Substitutions in a minibinder against outer membrane lipoprotein Blc

The target is outer membrane lipoprotein Blc from Rhodanobacteraceae, possibly a single domain of it.

Target sequence: MRGKRAMTWSLPLPATLSASVALSVTTPTVMKAVPQLDIARFAGRWHEIARLPSPLQRLTDRDIRLDIEPLEADHYRLRRTCVGTDGSERVQDIQARRRYPVEEPGQFQRSAAPAWAQWLPSTWKDLWVVAADRHYQWLMLGEPHLRELWLLAREPQMERQVLEALKSTARGLGYDLAPLIVSGQLRSFQMV

Starting binder sequence: MIEEMERELREYLRRNGIRKRPRSERLLKSESGNLLLEVRFDDGSKVLVIKTKYGIFIFEFPKR

Modelled complex:
Amino acid sequence: MRGKRAMTWSLPLPATLSASVALSVTTPTVMKAVPQLDIARFAGRWHEIARLPSPLQRLTDRDIRLDIEPLEADHYRLRRTCVGTDGSERVQDIQARRRYPVEEPGQFQRSAAPAWAQWLPSTWKDLWVVAADRHYQWLMLGEPHLRELWLLAREPQMERQVLEALKSTARGLGYDLAPLIVSGQLRSFQMV
Amino acid sequence: MIEEMERELREYLRRNGIRKRPRSERLLKSESGNLLLEVRFDDGSKVLVIKTKYGIFIFEFPKR
Repeated sequence: MRGKRAMTWSLPLPATLSASVALSVTTPTVMKAVPQLDIARFAGRWHEIARLPSPLQRLTDRDIRLDIEPLEADHYRLRRTCVGTDGSERVQDIQARRRYPVEEPGQFQRSAAPAWAQWLPSTWKDLWVVAADRHYQWLMLGEPHLRELWLLAREPQMERQVLEALKSTARGLGYDLAPLIVSGQLRSFQMV
Repeated sequence: MIEEMERELREYLRRNGIRKRPRSERLLKSESGNLLLEVRFDDGSKVLVIKTKYGIFIFEFPKR
């Protein structure tokens, strides 16, 4: 697939979200998770603003929230809550873990399989934290095959300009955003 | 407040070795009270400096 030689981004600790064009102009960009992750700040409630289609979610799901709860031994409960078209609330628990928390602190695996099936490696899928801002106000989750992407925020609303910045970052990583679903509420900055 | 955002931008540019010349700036405000300072540079690139209740955040966009 198309390599984004012009796009390499990094988050210095805990840092402004940025993409560095000059650093990657001559080499292919390799998808990487964040080199550092503050679990206490990563935890808590996130609201989904946008995503690529996922088998975990319906196109009609609204008011999507992800609650990240650290458990023991680098295991995590990801509790997804949403509202369907009939107005009913649905809750799904997703397990996550880090296999290499020292070496790859942003690389998780997730499983939505029942507990009795989770011993099978094939029930676990990559889930990487690919970007987070210094204040953990926005979060970008993805995986190295560029098939899944979630753009999350602490509030269910996001300014369109912020979303466009996050989309620009994701395109730099090589994502095709044509099928992007905007599930959050958008607002705009106006001239002062 | 704009002074704070401009100070943060200058520090960001210095830390990252960015020596571009600003061509234009504009200030925008959202209904939530967040502020955005858009700075365009002479090479066609831009940055957005965003002030929220959580702090100041900077996004870079590559040149066009």

All structures and binding changes here come from computational prediction, and none is measured.

Trial 1 makes S32M in a binder loop, where the serine hydrogen-bonds to target E159 and R187. The variant is predicted to bind much more tightly than the starting design. The pose shifts, and M32 lies against target Q157, M158, E159 and R187, while binder E31 gains a salt bridge to R187 and binder N34 settles against E159. The long, flexible methionine probably buries enough surface to outweigh the lost hydrogen bonds. This variant becomes the baseline, the best design so far, on which further substitutions are made.

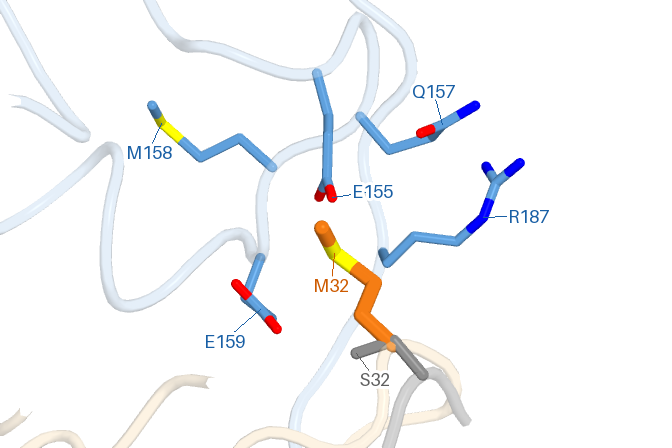
S32M beside target Q157, M158, E159 and R187, with the old side chain in gray, the new one in orange and target residues in blue. These views use one predicted model apiece and draw its polar contacts as dashes; the text goes by what most predictions agree on, which may be fewer bonds.

Trial 2 makes L27W in the binder's first strand. L27 rests against target V192, and their backbones are hydrogen-bonded. Predicted affinity decreases sharply. Tryptophan keeps both interactions, but the salt bridge from binder E31 to target R187 disappears. The bulky ring finds no new partner and may disturb the strand's alignment, though the contacts hardly explain so large a loss. L27 stays.

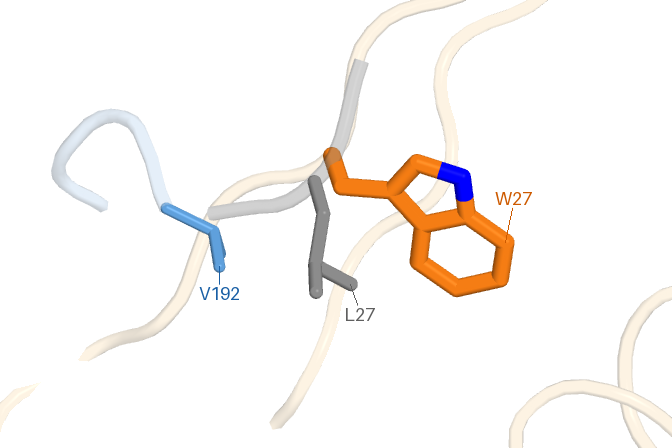
L27W beside target V192.

Trial 3 tests S30D on the same strand, where the serine hydrogen-bonds to target E159 and touches F189. The substitution is predicted to weaken binding greatly, and no reliable pose emerges. Aspartate would replace a hydrogen-bond donor with a negative charge beside the E159 carboxylate, so repulsion is a likely cause. The baseline keeps S30.

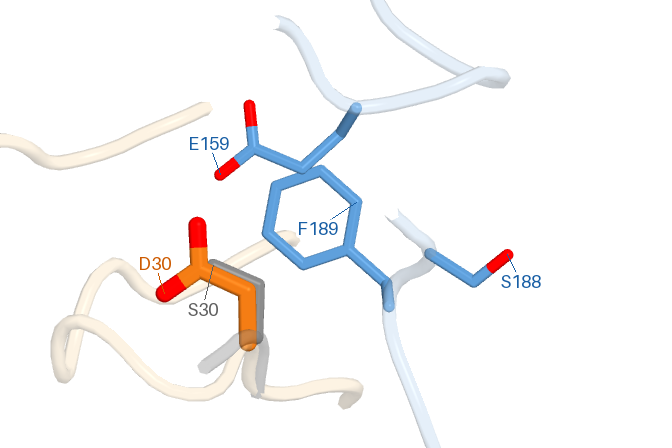
S30D superimposed on the baseline pose, with target E159, S188 and F189.

Trial 4 makes F57N in the binder's fourth strand, where the phenylalanine lies against target D133 and W138. Predicted affinity increases greatly. In a shifted pose, N57 still touches both residues and also hydrogen-bonds to D133, while the backbone of binder I56 gains a hydrogen bond to target H135. A small amide probably suits the charged aspartate better than a nonpolar ring does, and may let the strand approach the target loop. F57N joins the baseline.

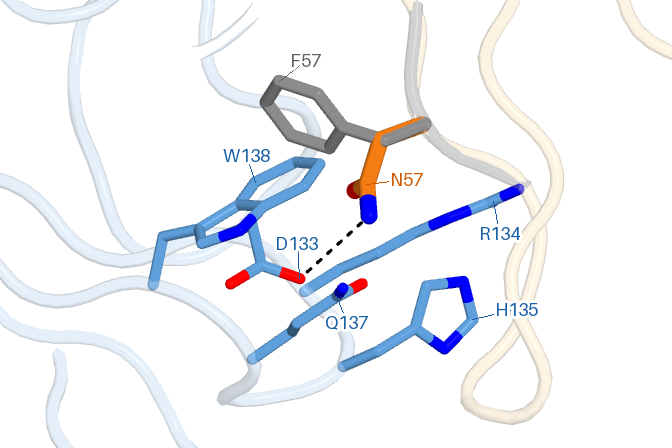
F57N with the earlier binder superimposed on the new pose, near target D133, H135 and W138.

Trial 5 combines L9I in the binder's helix with R19K in a loop. Neither original residue has a consistent target contact. The pair is predicted to bind far more weakly, and the complex cannot be placed with confidence. Branching close to the backbone makes isoleucine less suited to a helix, and lysine may miss internal bonds made by arginine, but neither substitution is tested alone. Both are dropped.

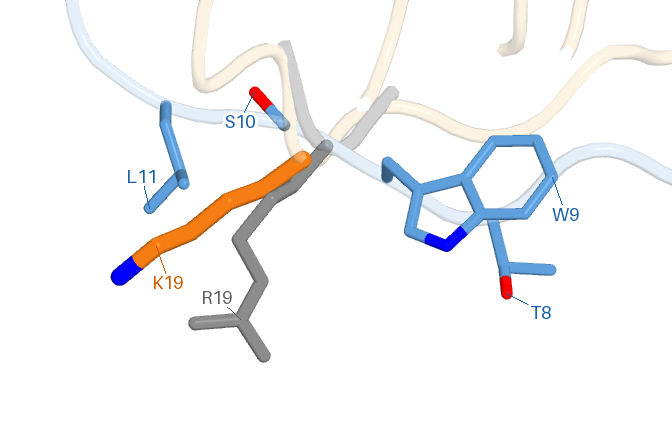
R19K superimposed on the baseline pose, with target T8, W9, S10 and L11.

Trial 6 reverses a charge with E60K, at a fourth-strand position with no lasting target contact. This is predicted to weaken binding. K60 finds no partner either, but the pose moves: binder F61 gains contact with target E164 and S168, while binder N57 loses its packing against D133 and W138. The cost therefore seems indirect, perhaps arising around N57. E60 is retained.

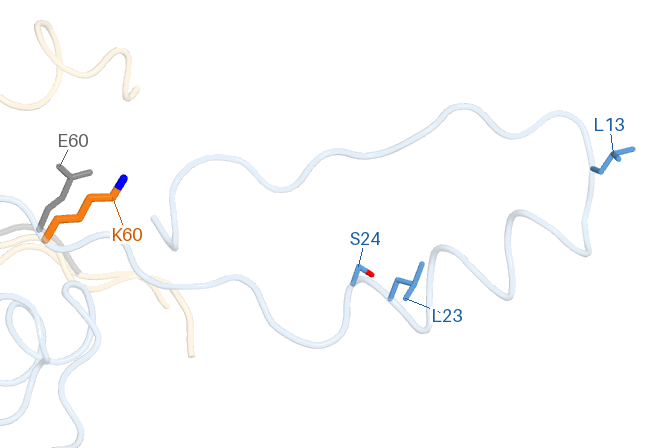
E60K with target L13, L23 and S24.

Trial 7 pairs E6D in the helix with P22Q in a loop, neither site engaging the target consistently. Predicted affinity is essentially unchanged. The new residues also stay clear of the target, although a shift in pose brings binder F61 against target S168. These positions appear to tolerate this pair, and the baseline stands.

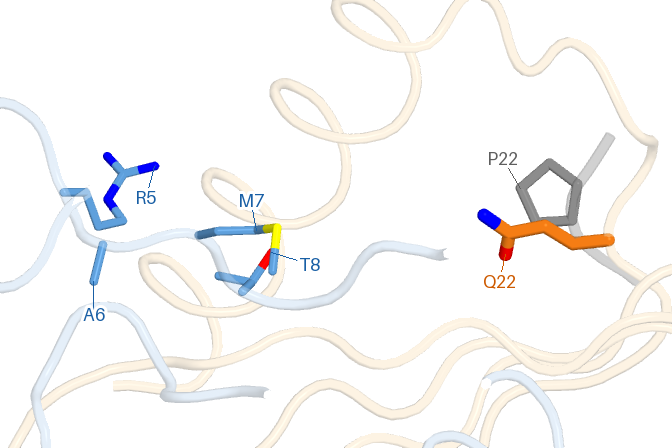
P22Q with target R5, A6, M7 and T8.

Trial 8 makes E8Y in the helix, where the glutamate forms a salt bridge with target R134. The variant is predicted to bind about as tightly as the baseline. Y8 hydrogen-bonds to R134 instead, the pose shifts, and the backbone of binder I56 loses its hydrogen bond to that arginine. A neutral polar partner seems able to stand in for the acid, but without benefit, so E8 stays.

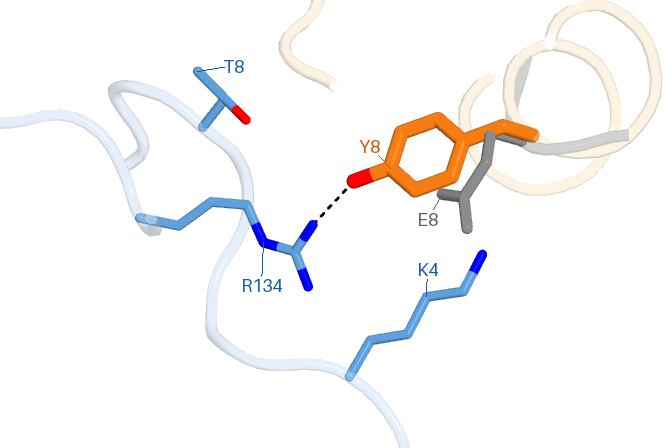
E8Y with the earlier binder superimposed on the new pose, near target K4, T8 and R134.

Trial 9 introduces G17E at a loop position without a stable target contact. Predicted binding holds level. The pose changes, but the glutamate gains no regular partner, which probably explains the lack of effect. It is not carried forward.

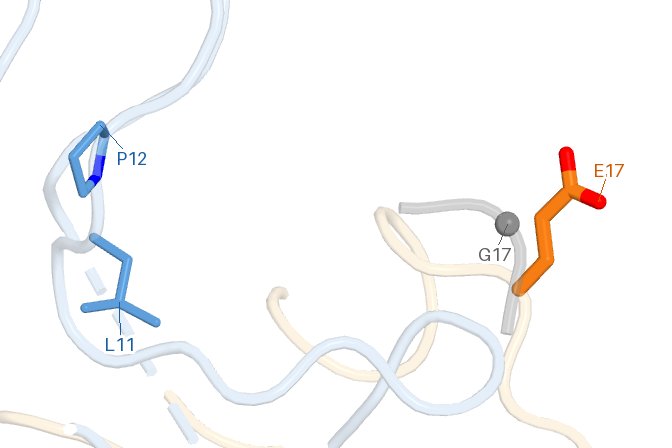
G17E with target L11 and P12.

Trial 10 combines E6P in the helix with E60Q in the fourth strand. Neither glutamate holds on to the target. Predicted affinity decreases steeply, and no dependable pose is found. Proline cannot donate a backbone hydrogen bond and may disrupt the helix where aspartate was tolerated. However, trial 6 suggests that replacing E60 can also be costly, so either substitution could be responsible. Both are discarded.

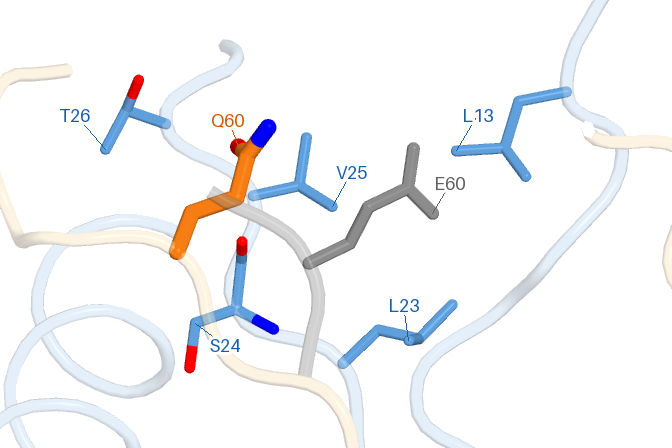
E60Q superimposed on the baseline pose, with target L13, L23, S24, V25 and T26.

Trial 11 makes R19L and K29F. Loop residue R19 has no regular target partner, while K29, in the first strand, hydrogen-bonds backbone to backbone with target Q190 and touches V192. Together they are predicted to weaken binding severely, leaving the pose uncertain. Phenylalanine may disturb the strand pairing, or R19 may support the binder's fold. Both variants that replace R19 fare badly, but each carries another substitution. The baseline is unchanged.

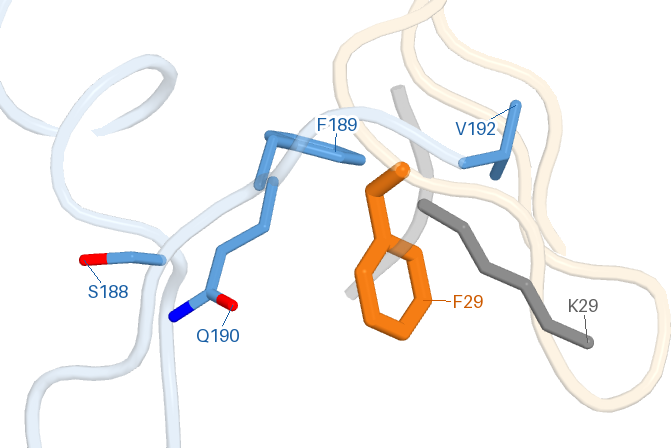
K29F superimposed on the baseline pose, with target F189, Q190 and V192.

Trial 12 pairs L28K in the first strand with L48Y in the third. L28 lies along target F189, Q190 and M191, and L48 only grazes target Q161. The variant is predicted to bind more tightly. K28 keeps the leucine's partners, presumably through its aliphatic stem, and Y48 now rests against Q161. As the pose shifts, binder T52 reaches target W138, and binder F61 meets E164 and S168. The larger tyrosine may fill a gap beside the target helix, but the gain cannot be assigned to either substitution alone. Both enter the baseline.

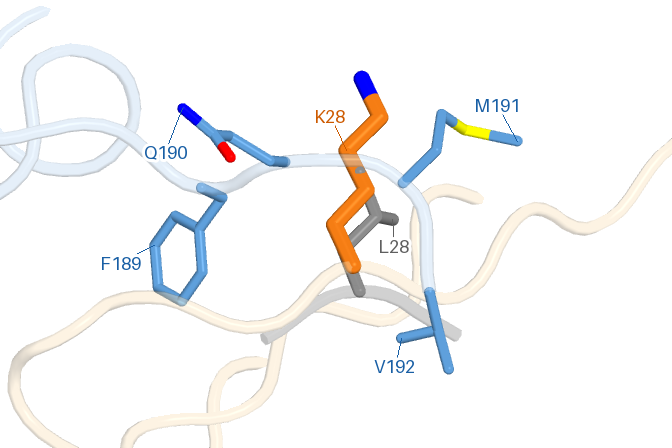
L28K beside target F189, Q190 and M191.

Trial 13 tests Y54P in a binder loop. The tyrosine contacts target Q137 and R154, and its backbone hydrogen-bonds to H135. Predicted affinity barely moves. P54 nestles against H135 and Q137, but the hydrogen bond and R154 contact are gone, as is the salt bridge from binder K53 to target E155. The new packing may offset these losses, or the lost interactions may contribute little. Y54 remains.

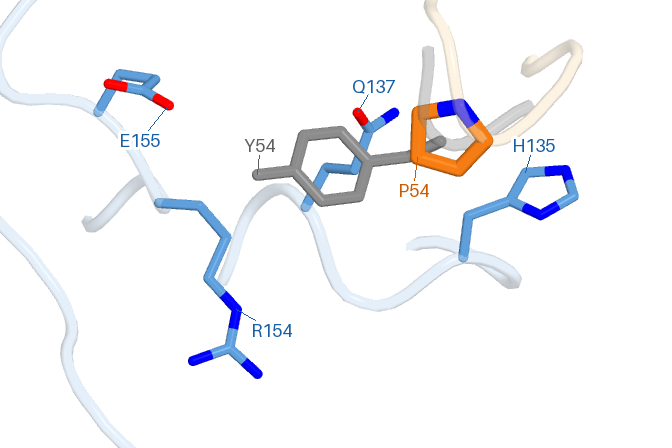
Y54P near target H135, Q137, R154 and E155.

Trial 14 makes Y54P together with R64Q. Y54 again starts against target H135, Q137 and R154, while the binder's terminal R64 has no persistent contact. The pair is predicted to leave binding much as it is. P54 behaves as before, Q64 stays free, and the K53 salt bridge again disappears, along with the contact between binder F59 and target L166. R64Q appears to add nothing, and neither substitution is kept.

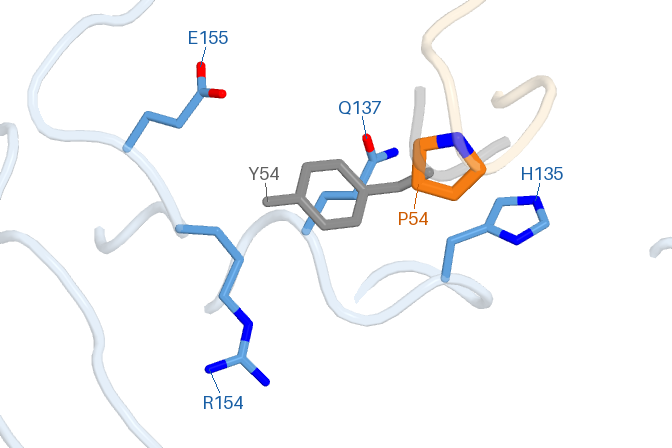
Y54P, in the variant also carrying R64Q, near target H135, Q137, R154 and E155.

Trial 15 makes F59D in the fourth strand, where the ring sits among target W9, W138, A165 and L166. Predicted affinity decreases. Of these partners D59 keeps only A165, and binder T52 and N57 lose packing against W138, with N57 also losing it against D133. New contacts from binder I50 to target V162, and from binder K63 to S168 and T169, do not compensate. A short, charged side chain probably suits this hydrophobic patch poorly. F59 stays.

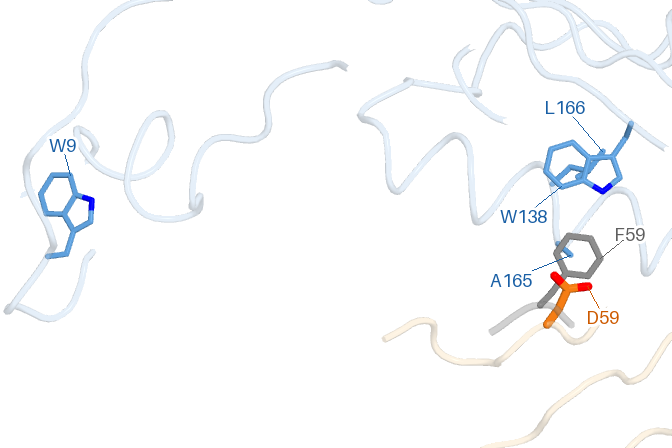
F59D among target W9, W138, A165 and L166.

The best design is that of trial 12, carrying L28K, S32M, L48Y and F57N. It has a confidently modelled interface and is predicted to bind much more tightly than the starting design.

Final binder sequence: MIEEMERELREYLRRNGIRKRPRSERLKKSEMGNLLLEVRFDDGSKVYVIKTKYGINIFEFPKR

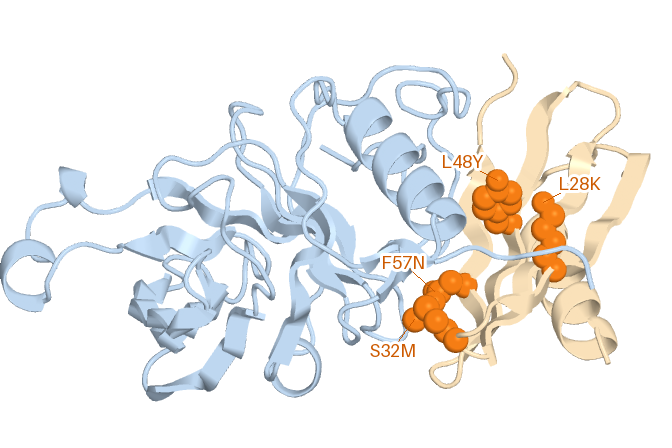
The final complex, with the target in pale blue, the binder in pale orange and the side chains that differ from the start as orange spheres.

Against this target, the predictions favor a binder whose first strand pairs with the backbone of target Q190 and V192, with leucine preferred to tryptophan at binder position 27. They favor a small hydrogen-bond donor at position 30 facing target E159, and a long nonpolar side chain at 32 across target Q157 to E159 and R187. Position 57 does better with a small amide that can bond to target D133, while 59 suits a hydrophobic ring against target W9, W138, A165 and L166. K28 and Y48 are supported only as a pair, and positions 8 and 54 allow some variation.

The predictions disfavor aspartate at binder positions 30 and 59 and lysine at 60. The paired substitutions also suggest caution with proline in the helix and with replacing R19 or K29, though their separate effects remain unresolved.